# Nanobody substitutions at the MgtE intracellular domain

The target was a magnesium transporter MgtE intracellular domain-containing protein from the Terrabacteria group.

Target sequence: MKGGMSMELNEKIIARLIEPADIAFLNQKQPFDLAVLYGELDEESQAYLLSLLTDESRADLLSFLNPEDAAEFLEEMEIEEQQNILSY

Starting nanobody, numbered sequentially: QVQLVESGGGLVQAGGSLRLSCAASRRIFFAYAMAWFRQAPGKEREFVAKITVAGNTTTYGDSVKGRFTISRDNAEYLVYLQMDSLKPEDTAVYYCAAIREYYTSNSPSDVSYWGQGTQVTVSS

All structures here were modeled, and the binding effects estimated from them have not been tested experimentally.

## CDR1 and CDR3 along the target's central helix

The first trial made A31→Y in CDR1, where the alanine rested against target A47 and hydrogen-bonded through its backbone to target S51. Predicted binding was greatly reduced. The complex could not be modeled reliably, suggesting that a tyrosine ring had no room so close to the helix.

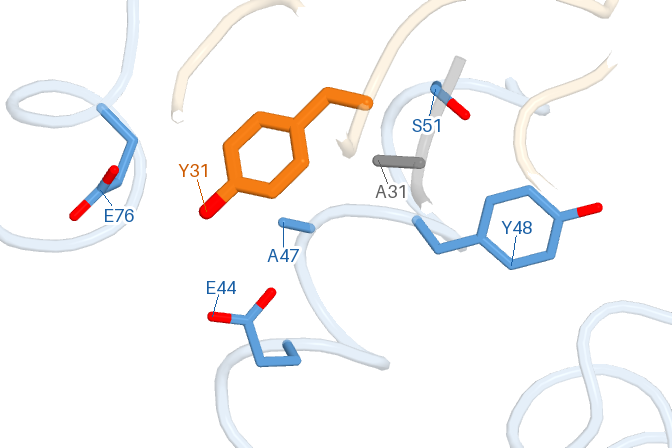
A31→Y near target A47, Y48 and S51, with the old side chain in gray, the new one in orange and target residues in blue. Only one of the repeated predictions is pictured each time, with dashes for its possible hydrogen bonds; the text goes by what most predictions agree on, which may be fewer bonds.

R100→N changed a CDR3 arginine that lay against target S51 and the like-charged R58, hydrogen-bonded to the target's L53 backbone and formed a salt bridge with its D55. The variant was predicted to bind far more weakly. No dependable placement emerged, probably because asparagine lacked arginine's reach and charge.

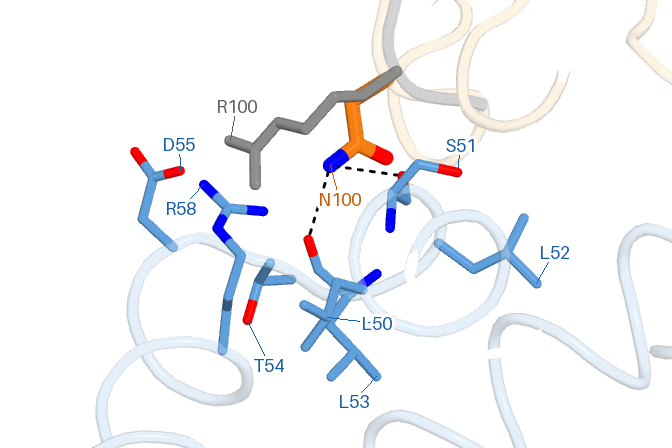
R100→N near target S51, L53, D55 and R58.

In CDR1, R27→Y replaced the salt-bridge partner of target E76. This was predicted to be damaging. The tyrosine settled against target A47 and E76, while binder Y102 lost contact with target L53. The new packing apparently did not repay these losses.

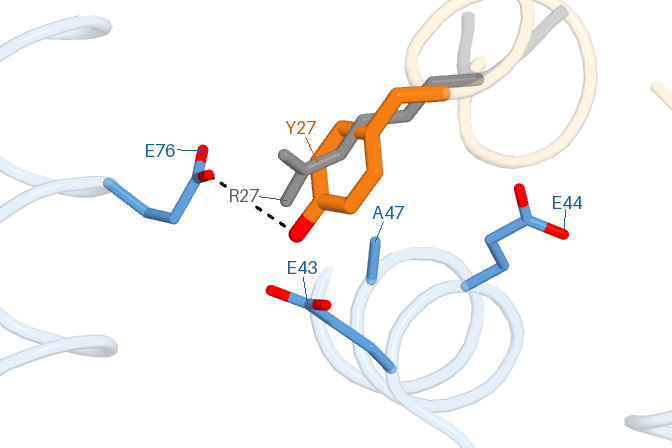
R27→Y near target A47 and E76.

Y102→A shortened a CDR3 residue that contacted target L52, L53 and T54 and shared a backbone hydrogen bond with target S51. Predicted binding was greatly improved, and this variant became the parent sequence. Alanine kept all those contacts. Elsewhere, binder F30 gained packing with target R16, binder A54 met target L17, and binder N56 hydrogen-bonded to the target's I18 backbone. Binder R26 lost its packing with target E44, and binder R27 its salt bridge. Removing the ring may have let the nanobody seat more closely against the target's R16–I18 loop.

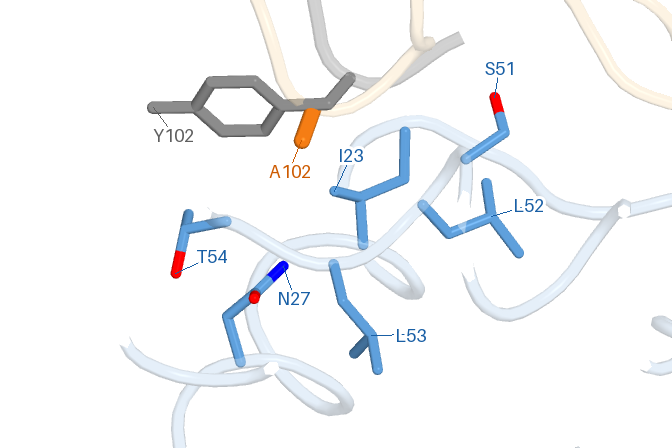
Y102→A near target S51, L52, L53 and T54.

## CDR2 at the target loop and CDR3 near target D55

A54→I enlarged the CDR2 residue lying against target L17. The substitution was predicted to be severely damaging. The model gave no trustworthy arrangement, plausibly because the branched side chain crowded the target loop.

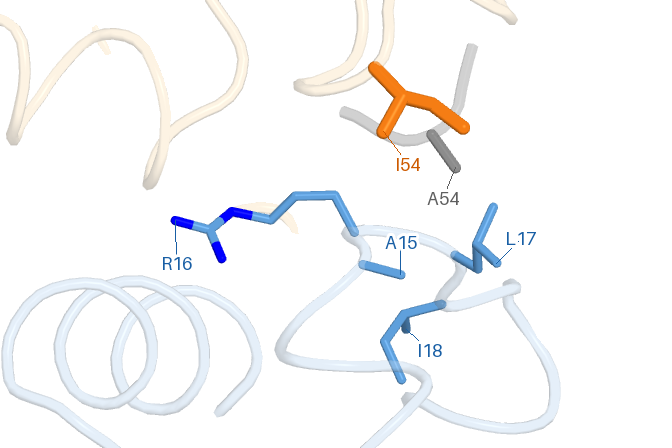
A54→I near target R16, L17 and I18.

Y103→I removed the CDR3 tyrosine that hydrogen-bonded to target D55. Predicted binding was essentially unchanged, and the parent sequence was retained. Isoleucine made no consistent contact with the target, so the hydrogen bond appeared dispensable.

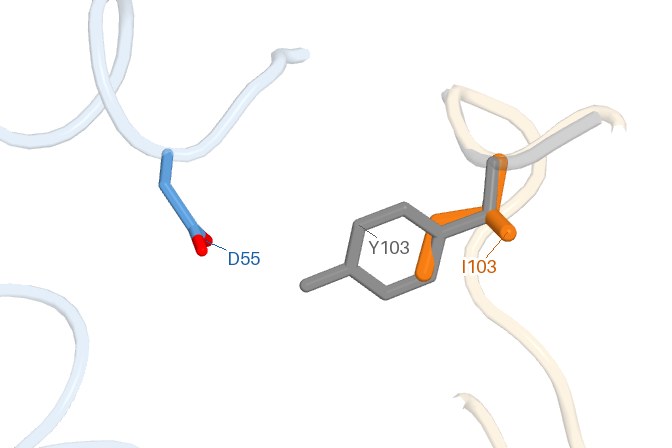
Y103→I near target D55.

V53→L lengthened a CDR2 side chain nestled against target R16 and Y48. It was predicted to be tolerated but was not carried forward. The nanobody shifted, with leucine keeping only the Y48 contact. Binder F30 lost its packing with target R16, binder A54 moved from target L17 to I18, and binder G55 replaced N56 in hydrogen bonding to the target's I18 backbone. These exchanges seemed to balance.

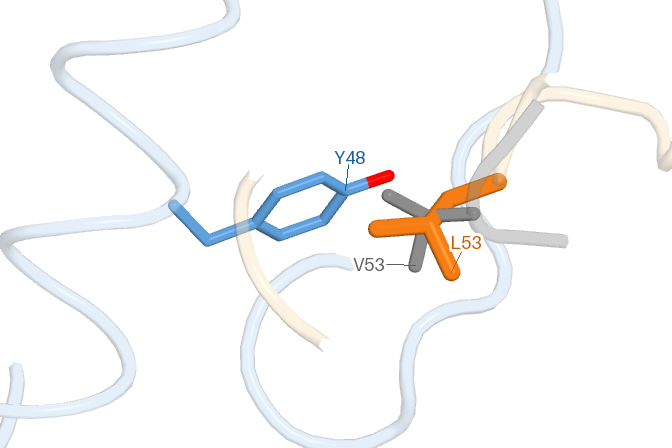
V53→L near target Y48, with the old binder laid onto the new pose.

R100→E reversed the charge of the binder arginine paired with target D55. Predicted binding was sharply reduced. The binding geometry became uncertain, consistent with repulsion between glutamate and the acidic target residues D55 and E80.

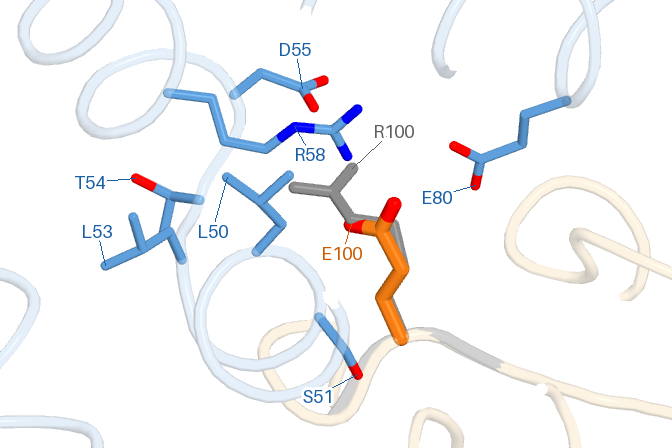
R100→E laid onto the parent's pose, near target D55, R58 and E80.

V53→A trimmed the binder valine that touched target R16 and Y48. This variant was predicted to bind more weakly. Alanine still reached Y48 but not R16, and binder F30 and A54 lost their packing with the target loop, although binder R27 regained target E76. Unlike leucine, alanine brought no replacement contacts with the loop, which may explain the difference.

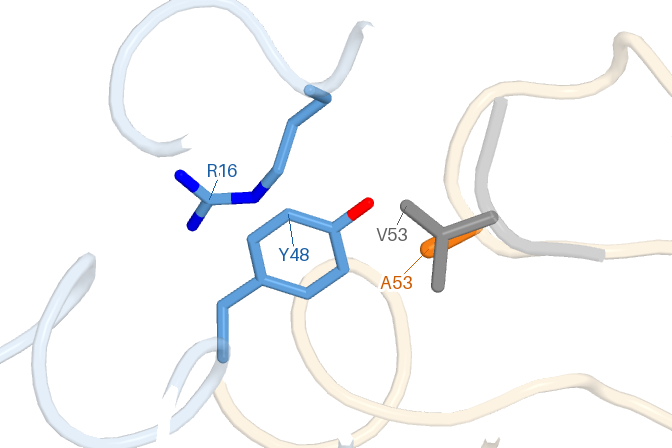
V53→A near target R16 and Y48.

R100→N was tried again, now with binder A102 present, removing the arginine's contacts with target S51, L53, D55 and R58. Once more, predicted binding was greatly reduced. No reliable complex was obtained, suggesting that the added loop contacts could not compensate for the arginine.

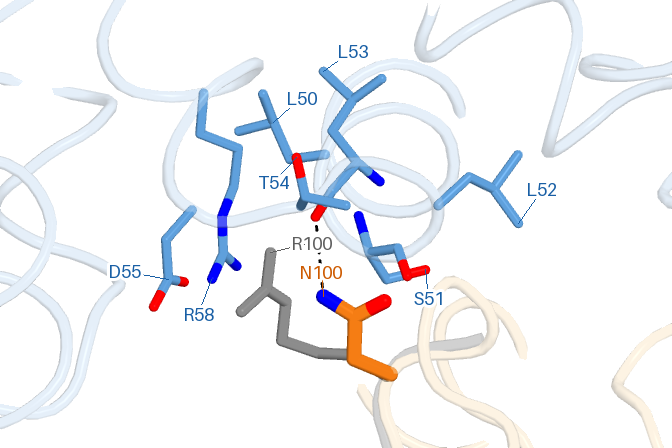
R100→N in the A102 background, near target S51, L53, D55 and R58.

Y103→L also replaced the binder's hydrogen-bond partner for target D55. Predicted binding stayed about the same, and the parent sequence stood. Leucine found no lasting target contact, while the salt bridge from binder R27 to target E76 returned. Again the tyrosine hydroxyl seemed unnecessary.

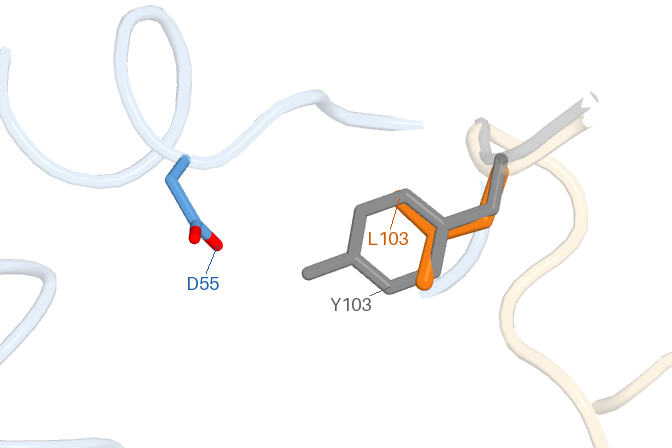
Y103→L near target D55.

## The interface rim and the neighborhood of target S51

T57→S removed a methyl group from a CDR2 residue that only grazed target P20. The substitution was predicted to be tolerated and was not adopted. Serine kept the faint contact, and binder Y113 came against target E80. Position 57 was probably too peripheral for so small a change to matter.

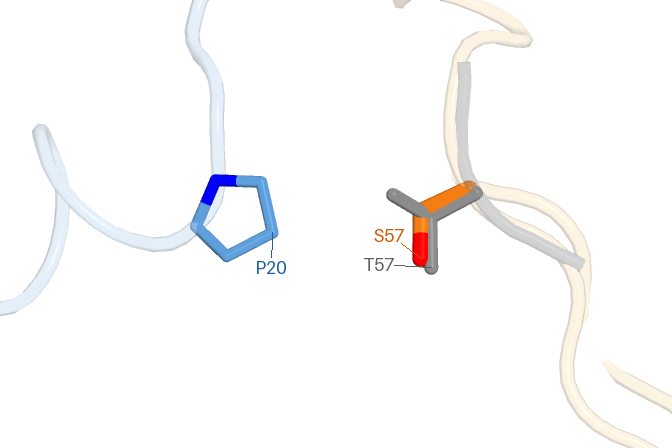
T57→S near target P20.

S112→D added a negative charge at a CDR3 position with no persistent target contact. Predicted binding was reduced. The aspartate sat near target E81, a likely source of repulsion. Binder F30 lost its packing with target R16, and binder N56 and R100 lost their hydrogen bonds to the target backbone, while binder R27 recovered target E76.

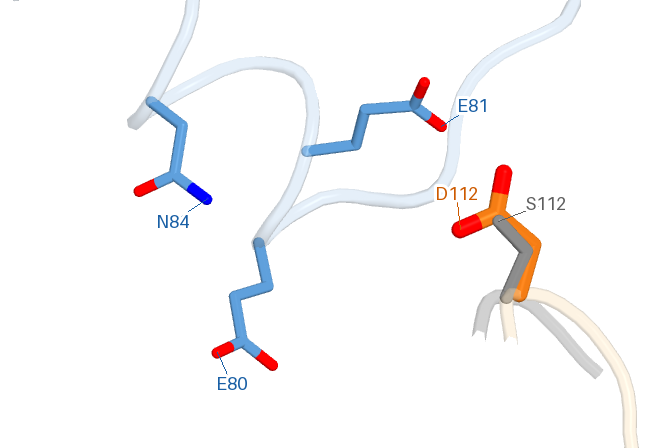
S112→D near target E80, E81 and N84.

A102→T placed a branched side chain where the binder alanine met target S51 through T54. The variant was predicted to bind more weakly. The local contacts survived and binder Y113 reached target E78, but binder F30 lost its packing with target R16 and binder N56 its bond to target I18. Both were also absent with tyrosine at 102, suggesting that extra bulk here disturbed seating against the target loop.

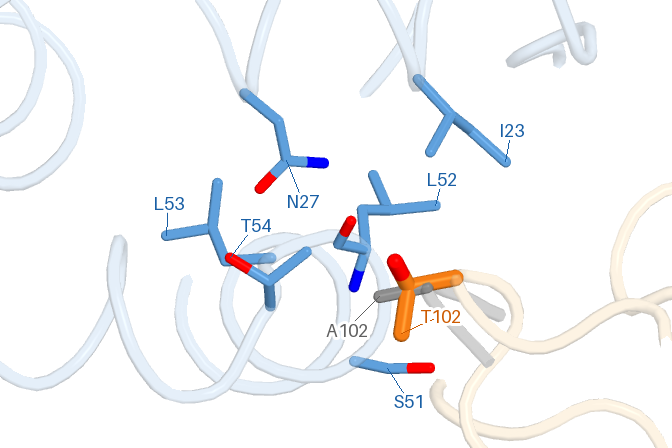
A102→T near target S51, L52, L53 and T54.

A54→L offered another replacement for the binder alanine beside target L17. It was predicted to be highly damaging. As with isoleucine, the nanobody could not be placed with confidence, pointing to side-chain size as the likely problem.

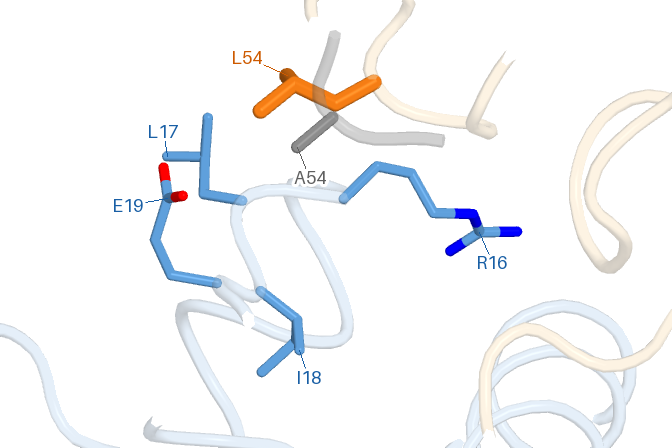
A54→L near target R16, L17, I18 and E19.

Y32→K replaced a CDR1 tyrosine that lightly brushed target S51. Predicted binding was greatly reduced, and no credible complex resulted. That faint contact did not explain so large an effect, though the ring may have supported the nanobody's own loops.

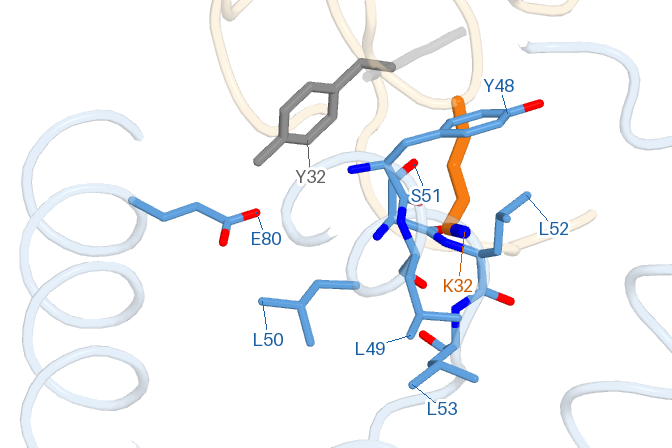
Y32→K laid onto the parent's pose, near target S51 and E80.

Y103→G removed the entire binder side chain that hydrogen-bonded to target D55. This was predicted to be damaging. Glycine made no stable target contact, but neither had the tolerated isoleucine and leucine. Its flexibility may instead have loosened CDR3.

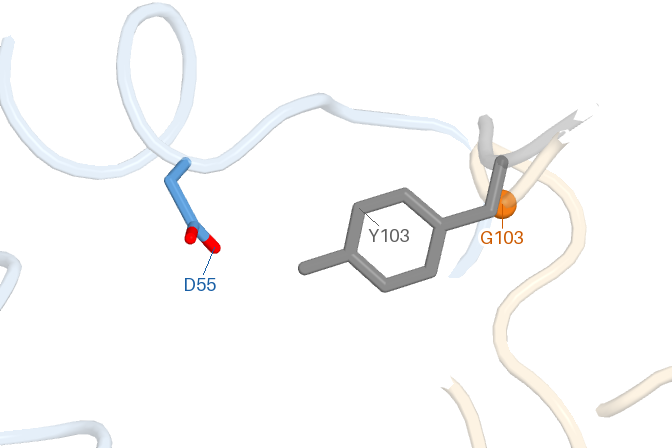
Y103→G near target D55.

S112→L put a hydrophobic side chain in place of the binder serine that stood clear of the target. The variant was predicted to bind more tightly and became the parent sequence. Leucine made only glancing contact with target E80, Q83 and N84, while binder Y32 and Y103 gained packing with target S51 and D55, respectively. Binder R100 gave up its bonds to target L53 and D55 and formed a salt bridge with target E80. The gain may have come more from this resettling than from leucine's own contacts.

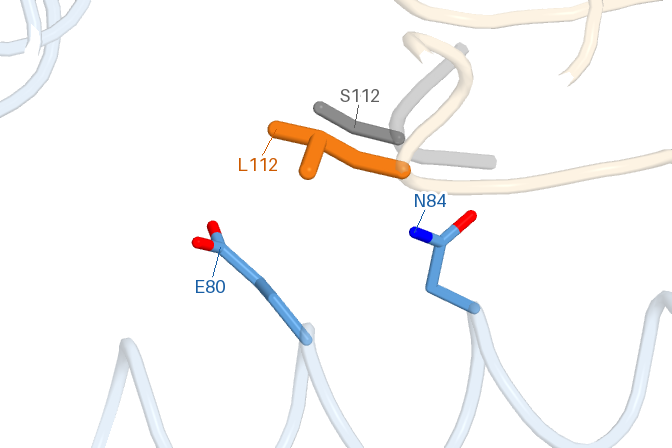
S112→L near target E80 and N84.

## What the predictions favor

The best design carried Y102→A and S112→L. It was predicted to bind far more tightly than the starting nanobody, with a confidently modeled interface.

Final nanobody: QVQLVESGGGLVQAGGSLRLSCAASRRIFFAYAMAWFRQAPGKEREFVAKITVAGNTTTYGDSVKGRFTISRDNAEYLVYLQMDSLKPEDTAVYYCAAIREAYTSNSPSDVLYWGQGTQVTVSS

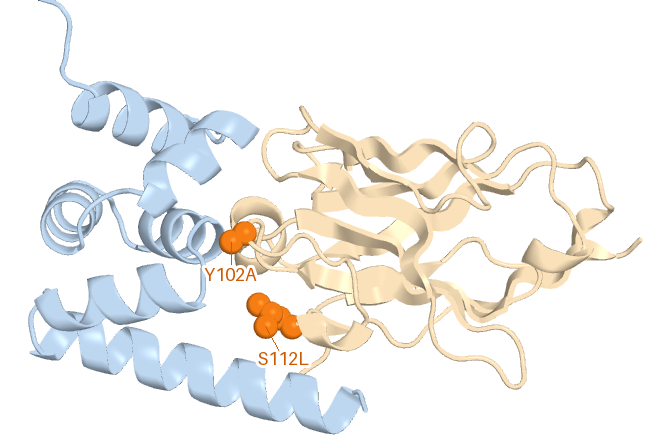
The whole final complex, with the target in pale blue, the binder in pale orange and the side chains at 102 and 112 as orange spheres.

The modeled interface centered on target S51, which hydrogen-bonded to the backbones of binder A31, E101 and A102. Binder F30, V53, A54 and N56 held the target's R16–I18 loop. Binder Y32, R100 and Y113 converged on target E80, with binder R26 at target E44 and binder W114 at target S87.

The predictions favored alanine at binder positions 31, 54 and 102, where every larger residue tested fared worse. They favored arginine at 100, within reach of the target's acidic side chains, tyrosine at 32, and valine or leucine at 53. Position 103 accepted tyrosine, isoleucine or leucine, position 57 accepted threonine or serine, and leucine was preferred at 112. In the starting background, arginine was preferred to tyrosine at 27.

Besides bulk at the close-fitting positions, the predictions argued against negative charge at binder 100 or 112, asparagine at 100, lysine at 32, alanine at 53 and glycine at 103.